Engineer: This site on a phage tail assembly protein mixes greasy helical surface with acidic side chains, so a binder has to cover the one while accommodating the other.

The target is: MKHEVIINNKKYEMPKMDVDTYMEYLEIRDDIMGTEKKNGLYTAAQFRKMMDCICMVYGNQFTVDELKDKDTGLGVAAIIMEFASIETSLGDEVNAKVEKLQENFSNGK

The starting minibinder is: SQEARNEVTLQQAKQAAKDVERLQADPDADPAEFAATAQLLMGLPAELKKTPNGRELLKEFIVEYKQ

Backbone model:
Amino acid sequence: MKHEVIINNKKYEMPKMDVDTYMEYLEIRDDIMGTEKKNGLYTAAQFRKMMDCICMVYGNQFTVDELKDKDTGLGVAAIIMEFASIETSLGDEVNAKVEKLQENFSNGK
Amino acid sequence: SQEARNEVTLQQAKQAAKDVERLQADPDADPAEFAATAQLLMGLPAELKKTPNGRELLKEFIVEYKQ
């Protein structure tokens, strides 16, 4: 899945994720998932963390203010869907690497 | 069946995304309706990810949405 967003008529592509970025993504994901919803609802803080995560995985090529800009940024639905896209793709990459490592152990016998 | 429940959840997610976009664009929209619909959209992808079938449906939806 190709990761790109258009903000203020400029296309930004997600750079190759390095280890530090992946570690920070895991921390943000765990914080969102580990924080209890208030009265069964996601909080503004959790939504802000989703936006922070998007900016971070895009290498901070744009700010949260640019991402959420009413006129030139992403709408709320697009932000939610972009976070879901990132989360799904990272899960697939990890699963693929685990399978390869398991395969290598078997071949190295 | 869990696969039938996932299809219902998927249709709810598709509708919620459309409704959030509509409500955000409407200056007369009820803020409570917008917030409730956004809450629904935030939760539905997490529900789909709980099973392999749901994850595949979610991936297809994401591809369609971003086109």
């Amino acid at each position: 899945m190709k990761h790109e967003v258009i903000i203020n008529n400029k296309k930004y592509e997600m750079p190759k994720m390095d280890v530090d970025t992946y570690m920070e993504y895991l921390e943000i994901r765990d914080d969102i998932m580990g924080t209890e919803k208030k009265n069964g609802l996601y909080t503004a803080a959790q939504f802000r963390k989703m936006m922070d995560c998007i900016c971070m995985v895009y290498g901070n090529q744009f700010t949260v203010d640019e991402l959420k800009d009413k006129d030139t940024g992403l709408g709320v639905a697009a932000i939610i869907m972009e976070f879901a896209s990132i989360e799904t793709s990272l899960g697939d990459e990890v699963n693929a690497k685990v399978e390869k490592l398991q395969e290598n152990f078997s071949n190295g016998k | 069946s869990q696969e039938a429940r996932n299809e219902v959840t998927l249709q709810q997610a598709k509708q919620a995304a459309k409704d959030v976009e509509r409500l955000q664009a409407d200056p007369d929209a009820d803020p409570a309706e917008f917030a409730a619909t956004a809450q629904l959209l935030m939760g539905l992808p997490a529900e789909l990810k709980k099973t392999p079938n749901g994850r595949e449906l979610l991936k297809e939806f994401i591809v369609e949405y971003k086109q």

Analyst: All the structures and effects here are computed predictions for the interface, not measurements. Each mutant of the binder is built on the running best and compared with it.

Engineer: Binder Val20 rests against target Val76 and Ala77, and binder Ile62 against target Met1, Met81, Ala84 and Ser85. Is V20E with I62E worth making?

Analyst: Probably not; predicted binding falls sharply. The mutant finds no reliable placement, plausibly because burying carboxylates against largely nonpolar surface costs them their water.

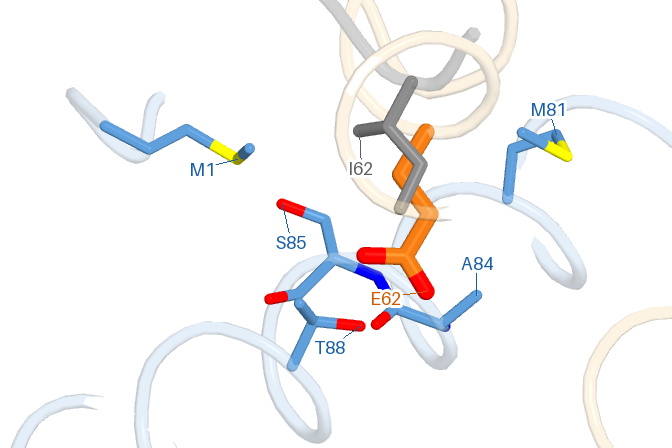
I62E is overlaid on the earlier pose near target Met1, Met81, Ala84 and Ser85, with the old side chain gray, the new orange and target residues blue. In every panel, a dashed line is a polar contact in that particular model; the description keeps to bonds found in a majority of the models.

Engineer: Binder Gln24 touches target Gly75 and hydrogen-bonds to the Val76 backbone, while binder Lys59 meets target Thr88 and pairs with Asp92. Do Q24E and K59R make a weaker binder?

Analyst: No, a stronger one is predicted, and both carry forward. Each keeps its contacts. Binder Val63 gains target Met1, and binder Lys66 bonds to the backbone of target Glu4. However, binder Arg55 loses target Asp92, and binder Glu47 now sits near the like-charged target Glu36. The added contacts may explain the gain, but neither mutation can take sole credit.

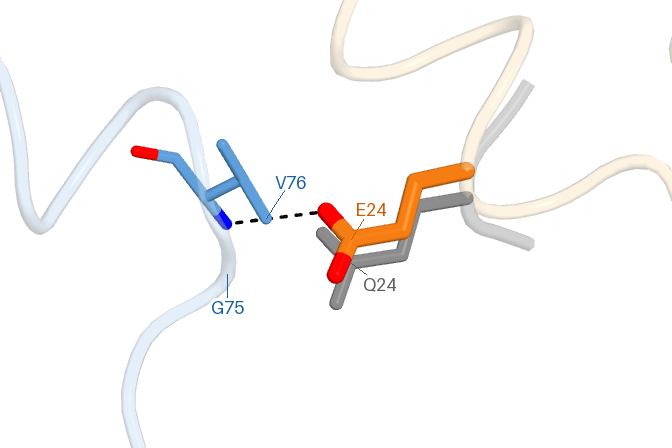
Q24E is shown beside target Gly75 and Val76.

Engineer: Binder Gln39 touches target Leu41 and bonds to the Tyr42 backbone. Binder Met42 nestles among target Tyr42, Phe47, Met50 and Ile80. How does Q39L with M42F rank against the running best?

Analyst: The running best is predicted to bind far more strongly. Leucine cannot make the hydrogen bond, and phenylalanine reaches target Ile32 and Phe83 but leaves Phe47. Extra greasy bulk apparently does not replace the original fit.

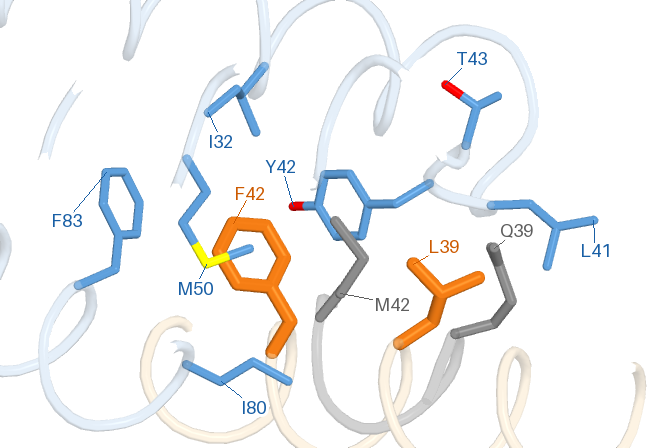
M42F and Q39L are shown with target Ile32, Leu41, Tyr42, Met50, Ile80 and Phe83.

Engineer: Binder Glu7 has no steady partner, and Glu47 lies near target Glu36. Would E7Q with E47Q hurt the grip?

Analyst: No, it is expected to improve, and this becomes the running best. Binder Gln47 lies against target Glu36, which gains a salt bridge to binder Lys50. Relief of charge repulsion is the likely reason, though E7Q may contribute.

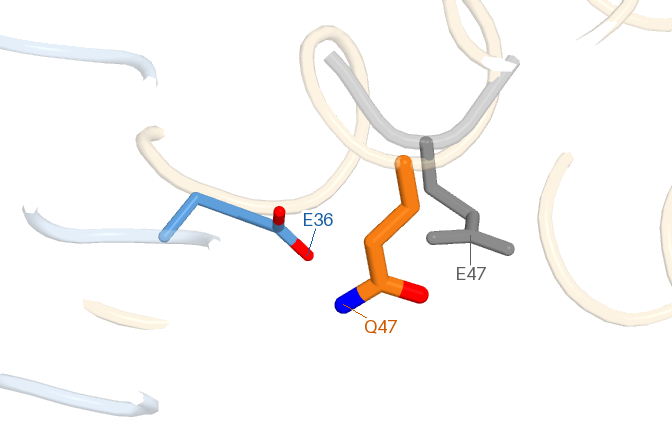
E47Q is shown beside target Glu36.

Engineer: Binder Val20 and Phe34 both cover target Val76, with the valine also on Ala77. Does V20A with F34L weaken binding?

Analyst: Yes, in the prediction it does. The alanine only grazes target Ala77 and the leucine has no steady contact, suggesting that both are too small to cover this patch.

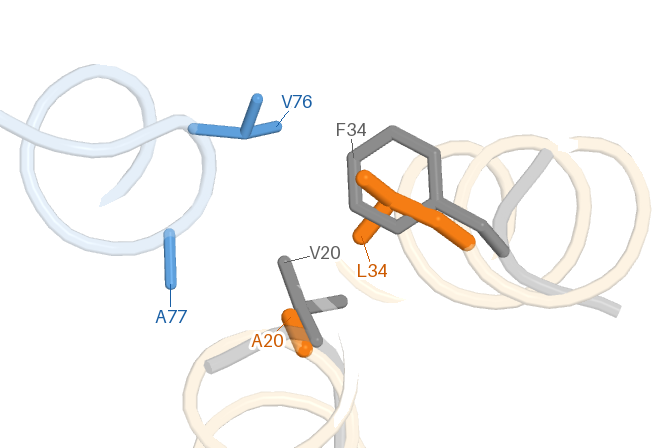
V20A and F34L are shown with target Val76 and Ala77.

Engineer: Binder Gln39 holds the target's Leu41–Tyr42 loop, and binder Gln47 touches target Glu36. How does Q39W with Q47D stack up?

Analyst: Far behind in predicted binding, with no dependable docking. Tryptophan may crowd the loop, and aspartate would return a negative charge to the vicinity of target Glu36.

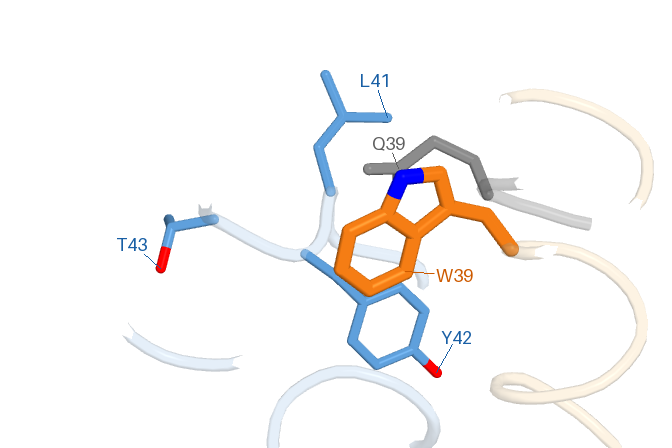
Q39W is overlaid on the earlier pose near target Leu41, Tyr42 and Thr43.

Engineer: Is V20A with P27G worthwhile? Binder Val20 covers target Val76 and Ala77, while Pro27, in a binder loop, has no steady contact.

Analyst: Probably not; binding is predicted to drop. Alanine again just brushes target Ala77, glycine adds no contact, and binder Met42 loses target Phe47. The repeat hints that valine's bulk matters, although a looser loop could also cost something.

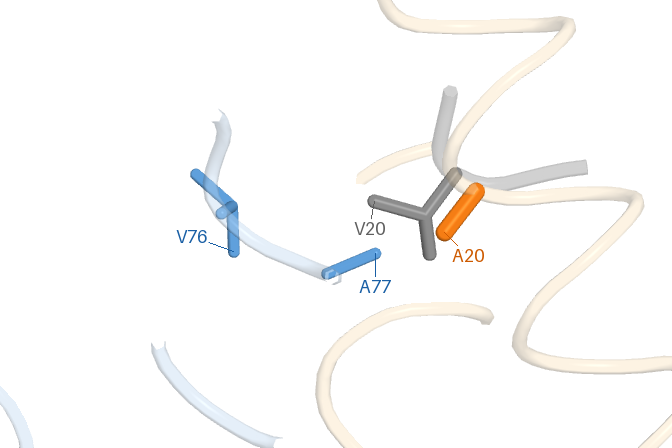
V20A is shown with target Val76 and Ala77.

Engineer: Binder Glu24 bonds to the backbone of target Val76, and binder Lys50 pairs with target Glu36. Do E24A and K50H make a weaker binder?

Analyst: Yes, much weaker as modelled, and its placement is uncertain. Alanine's side chain cannot hydrogen-bond and histidine is mostly neutral, so both polar anchors may be lost.

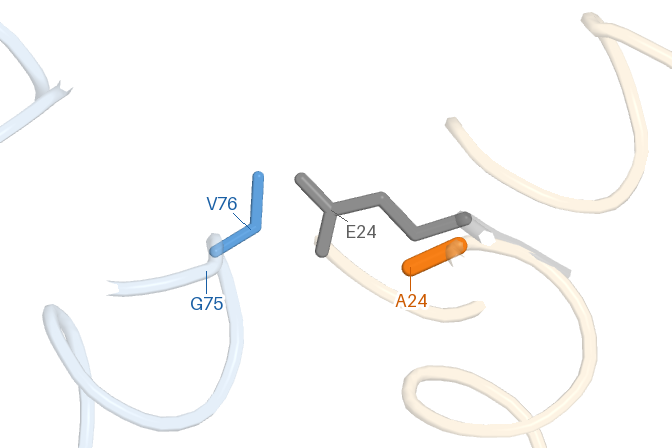
E24A is overlaid on the earlier pose near target Gly75 and Val76.

Engineer: Binder Leu41 lies on target Ala77 and Ile80, next to binder Met42 in its hydrophobic pocket. Which binds more strongly, L41H with M42F or the running best?

Analyst: The running best, by a wide predicted margin. Histidine keeps those neighbours, adds target Met81 and bonds to the Ala77 backbone. Yet phenylalanine misses target Phe47, and binder Pro45, Ala46 and Gln47 lose their contacts, so the rings may displace the binder's second helix.

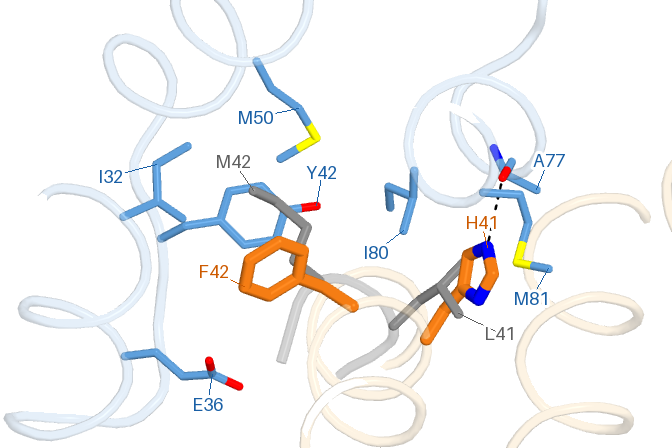
M42F and L41H are shown with target Ile32, Tyr42, Met50, Ala77, Ile80 and Met81.

Engineer: Binder Lys49 forms a salt bridge with target Glu87, which binder Arg55 only skims. Would K49D with R55G hurt the grip?

Analyst: Yes, weaker binding is expected. Neither new residue holds a contact. Reversing the charge facing target Glu87 is a likely cause, and glycine may also loosen the third helix.

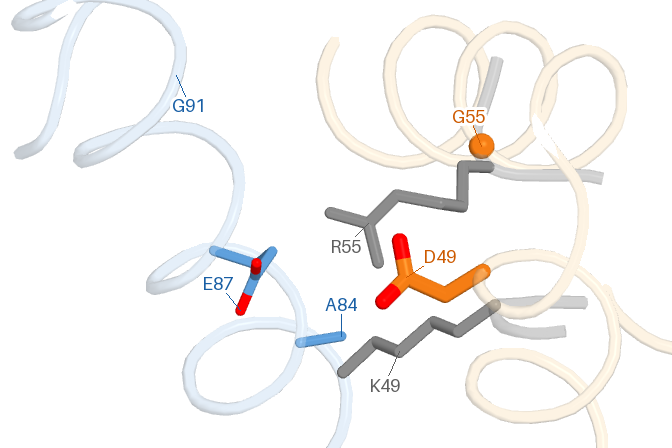
K49D and R55G are shown with target Ala84, Glu87 and Gly91.

Engineer: Binder Phe34 covers target Val76, and binder Met42 reaches target Ile80 within its pocket. Does F34I with M42F weaken binding?

Analyst: Yes, the computed loss is large. Isoleucine makes no steady contact. The new phenylalanine keeps target Phe47 this time but loses Ile80, and binder Ala46 and Gln47 leave target Glu36. A rigid ring seems to fit less well than flexible methionine, though M42F is not isolated here.

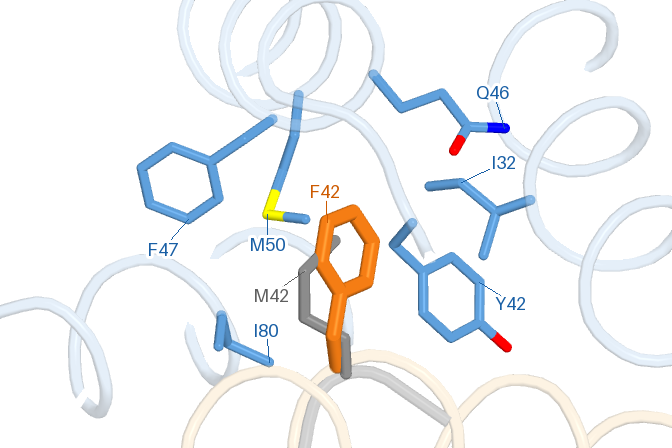
M42F is shown among target Ile32, Tyr42, Phe47, Met50 and Ile80.

Engineer: Binder Phe61 touches target Met81, while binder Lys66 engages target Glu82 and the Glu4 backbone. Where does F61Y with K66I stand?

Analyst: Far behind the running best in the prediction. Tyrosine still touches target Met81, but isoleucine makes only glancing contacts. That points toward the lost salt bridge and hydrogen bond, without clearing the added hydroxyl.

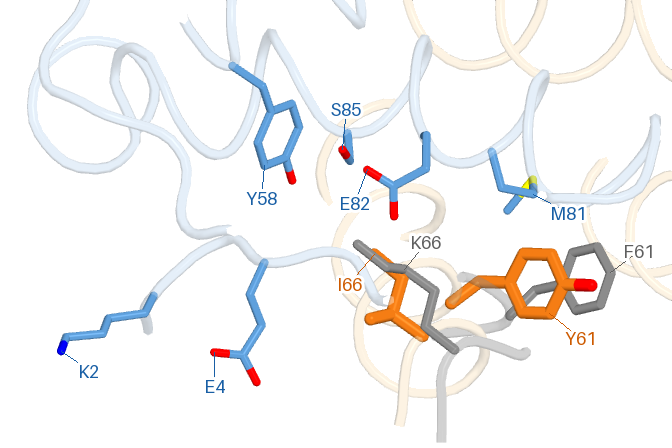
K66I and F61Y are shown with target Glu4, Met81, Glu82 and Ser85.

Engineer: Binder Gln39 bonds to target Tyr42, and binder Arg55 skims target Glu87. Is Q39P with R55L worth it?

Analyst: Probably not; a steep fall in binding is predicted. Proline touches target Tyr42 without the bond, and leucine grazes target Thr88. Binder Ala46, Gln47 and Lys50 all lose target Glu36, perhaps because proline distorts their helix.

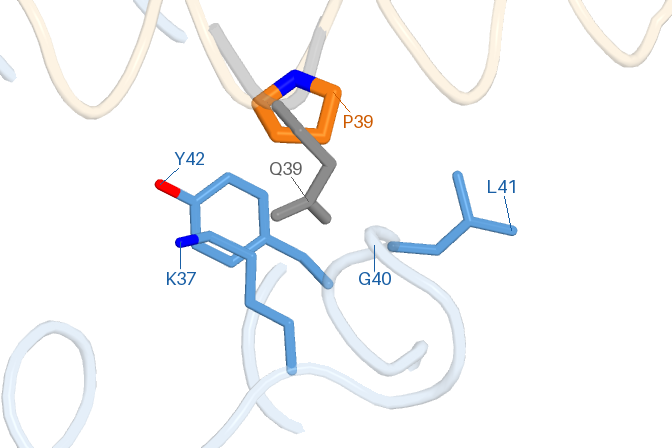
Q39P is shown near target Leu41 and Tyr42, with the old binder overlaid on the new pose.

Engineer: Binder Glu24 holds target Gly75 and Val76, and binder Leu58 lightly meets target Thr88. Do E24V and L58M make a weaker binder?

Analyst: Yes, far weaker by prediction, with no trustworthy bound arrangement. Valine cannot supply glutamate's hydrogen bond and suits helices less well, which may matter more than the conservative L58M.

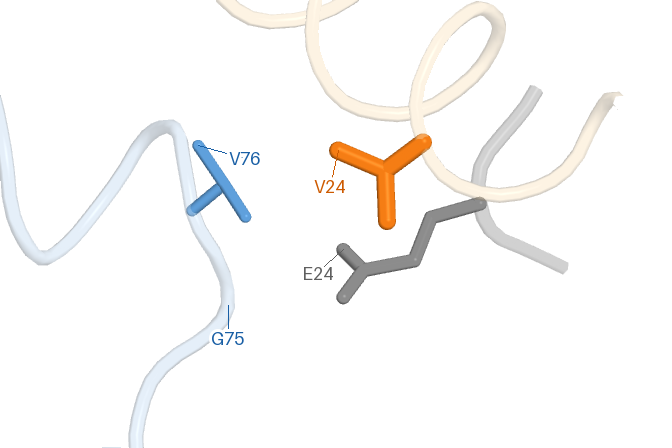
E24V is shown with target Gly75 and Val76.

Engineer: Binder Glu21 just reaches target Ala77, and binder Val63 rests on target Met1. How does E21K with V63A rank?

Analyst: The running best appears much stronger in the model. Lysine still only skims target Ala77, and alanine retains little contact with target Met1. These small changes do not explain so large a drop.

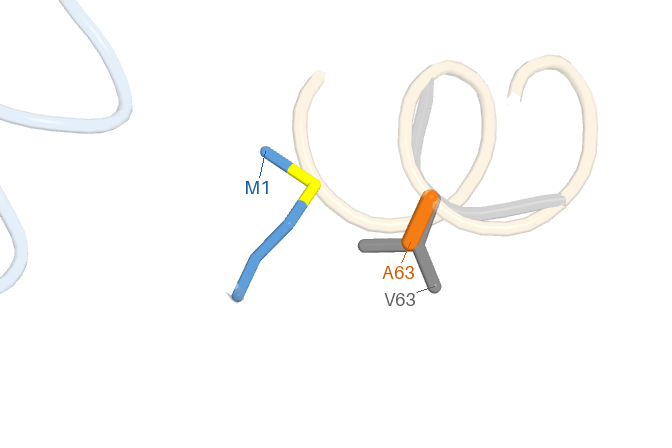
V63A is shown beside target Met1.

Engineer: Binder Arg55 and Leu58 only brush target Glu87 and Thr88, respectively. Would R55I with L58D hurt the grip?

Analyst: Yes, severely, according to the prediction, and no convincing complex emerges. Such light contacts hardly account for that; aspartate may instead disturb the binder's own helix packing.

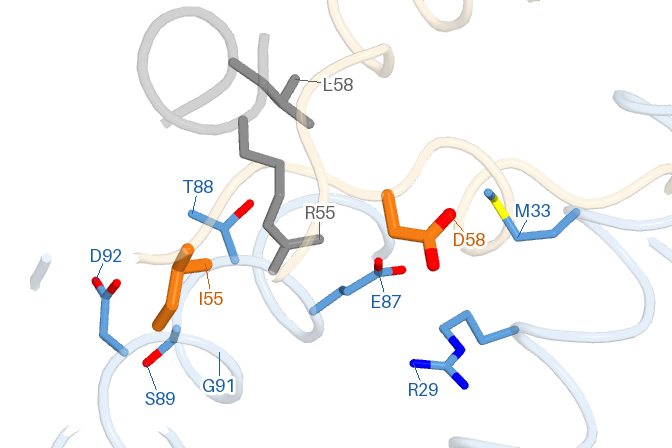
R55I and L58D are overlaid on the earlier pose near target Glu87, Thr88 and Asp92.

Engineer: Binder Glu24 and Gln39 bond to the target backbone at Val76 and Tyr42, respectively. Does E24P with Q39L weaken binding?

Analyst: Yes, predicted binding drops greatly, and the binder's position is unresolved. Neither new side chain can make those bonds, and proline may also disrupt the first helix.

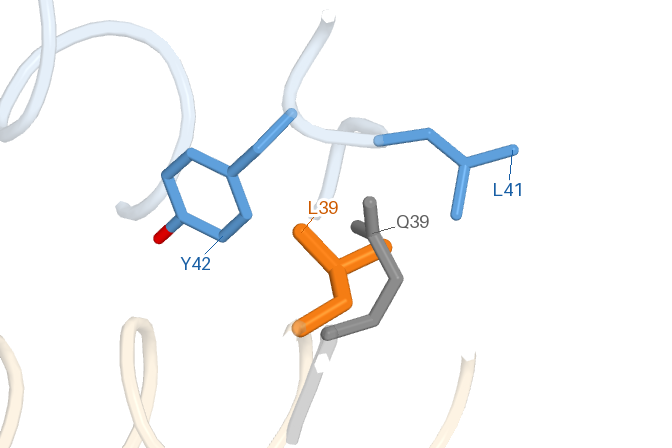
Q39L is overlaid on the earlier pose near target Leu41 and Tyr42.

Engineer: Binder Met42 fills the pocket lined by target Phe47 and Met50, and binder Ala46 touches target Glu36. How does M42G with A46N compare?

Analyst: It trails far behind in computed binding. Both new residues make only faint contacts, and binder Gln47 and Lys50 lose target Glu36. Glycine probably leaves the pocket empty, while asparagine may fit poorly in alanine's place.

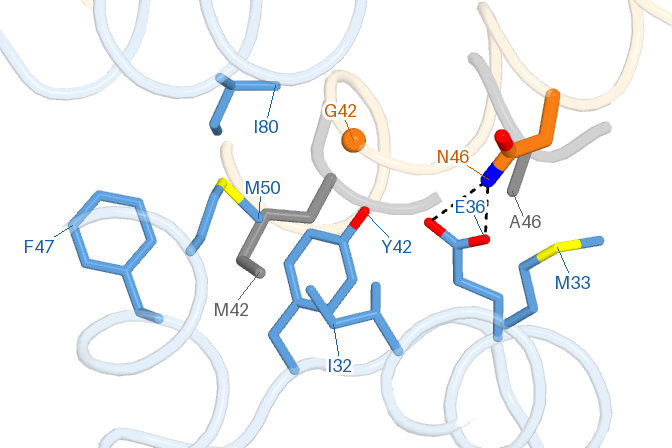
M42G and A46N are shown with target Glu36, Tyr42, Phe47, Met50 and Ile80.

Engineer: Which design is best overall?

Analyst: The one carrying E7Q, Q24E, E47Q and K59R, which is predicted to bind far better than the start.

Its sequence is: SQEARNQVTLQQAKQAAKDVERLEADPDADPAEFAATAQLLMGLPAQLKKTPNGRELLREFIVEYKQ

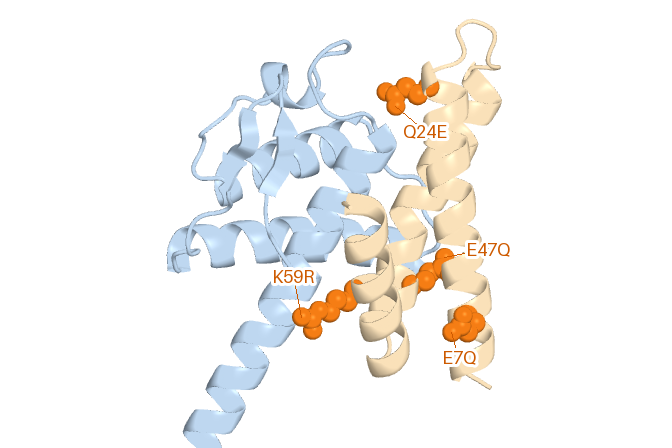
The final complex has the target in pale blue and the binder in pale orange, with side chains that differ from the start as orange spheres.

Engineer: So what does this target want from a binder?

Analyst: The predictions favor a closely fitted nonpolar centre. Flexible binder Met42 sits among target Tyr42, Phe47, Met50 and Ile80. Binder Val20, Phe34 and Leu41 cover target Val76, Ala77 and Ile80, while binder Phe61, Ile62 and Tyr65 surround target Met81, and binder Val63 meets target Met1.

Around that centre, they favor hydrogen-bonding side chains at binder positions 24 and 39 to engage the target backbone. The target's acids are best met by positive charge, with binder Lys49, Lys50, Arg59 and Lys66 facing target Glu87, Glu36, Asp92 and Glu82, respectively, and by a neutral glutamine at binder position 47.

They disfavor carboxylates facing greasy or acidic surface, shrunken hydrophobic side chains, a ring or glycine at binder position 42, and proline within the helices. Because the mutations come in pairs, each preference at a single position remains an inference.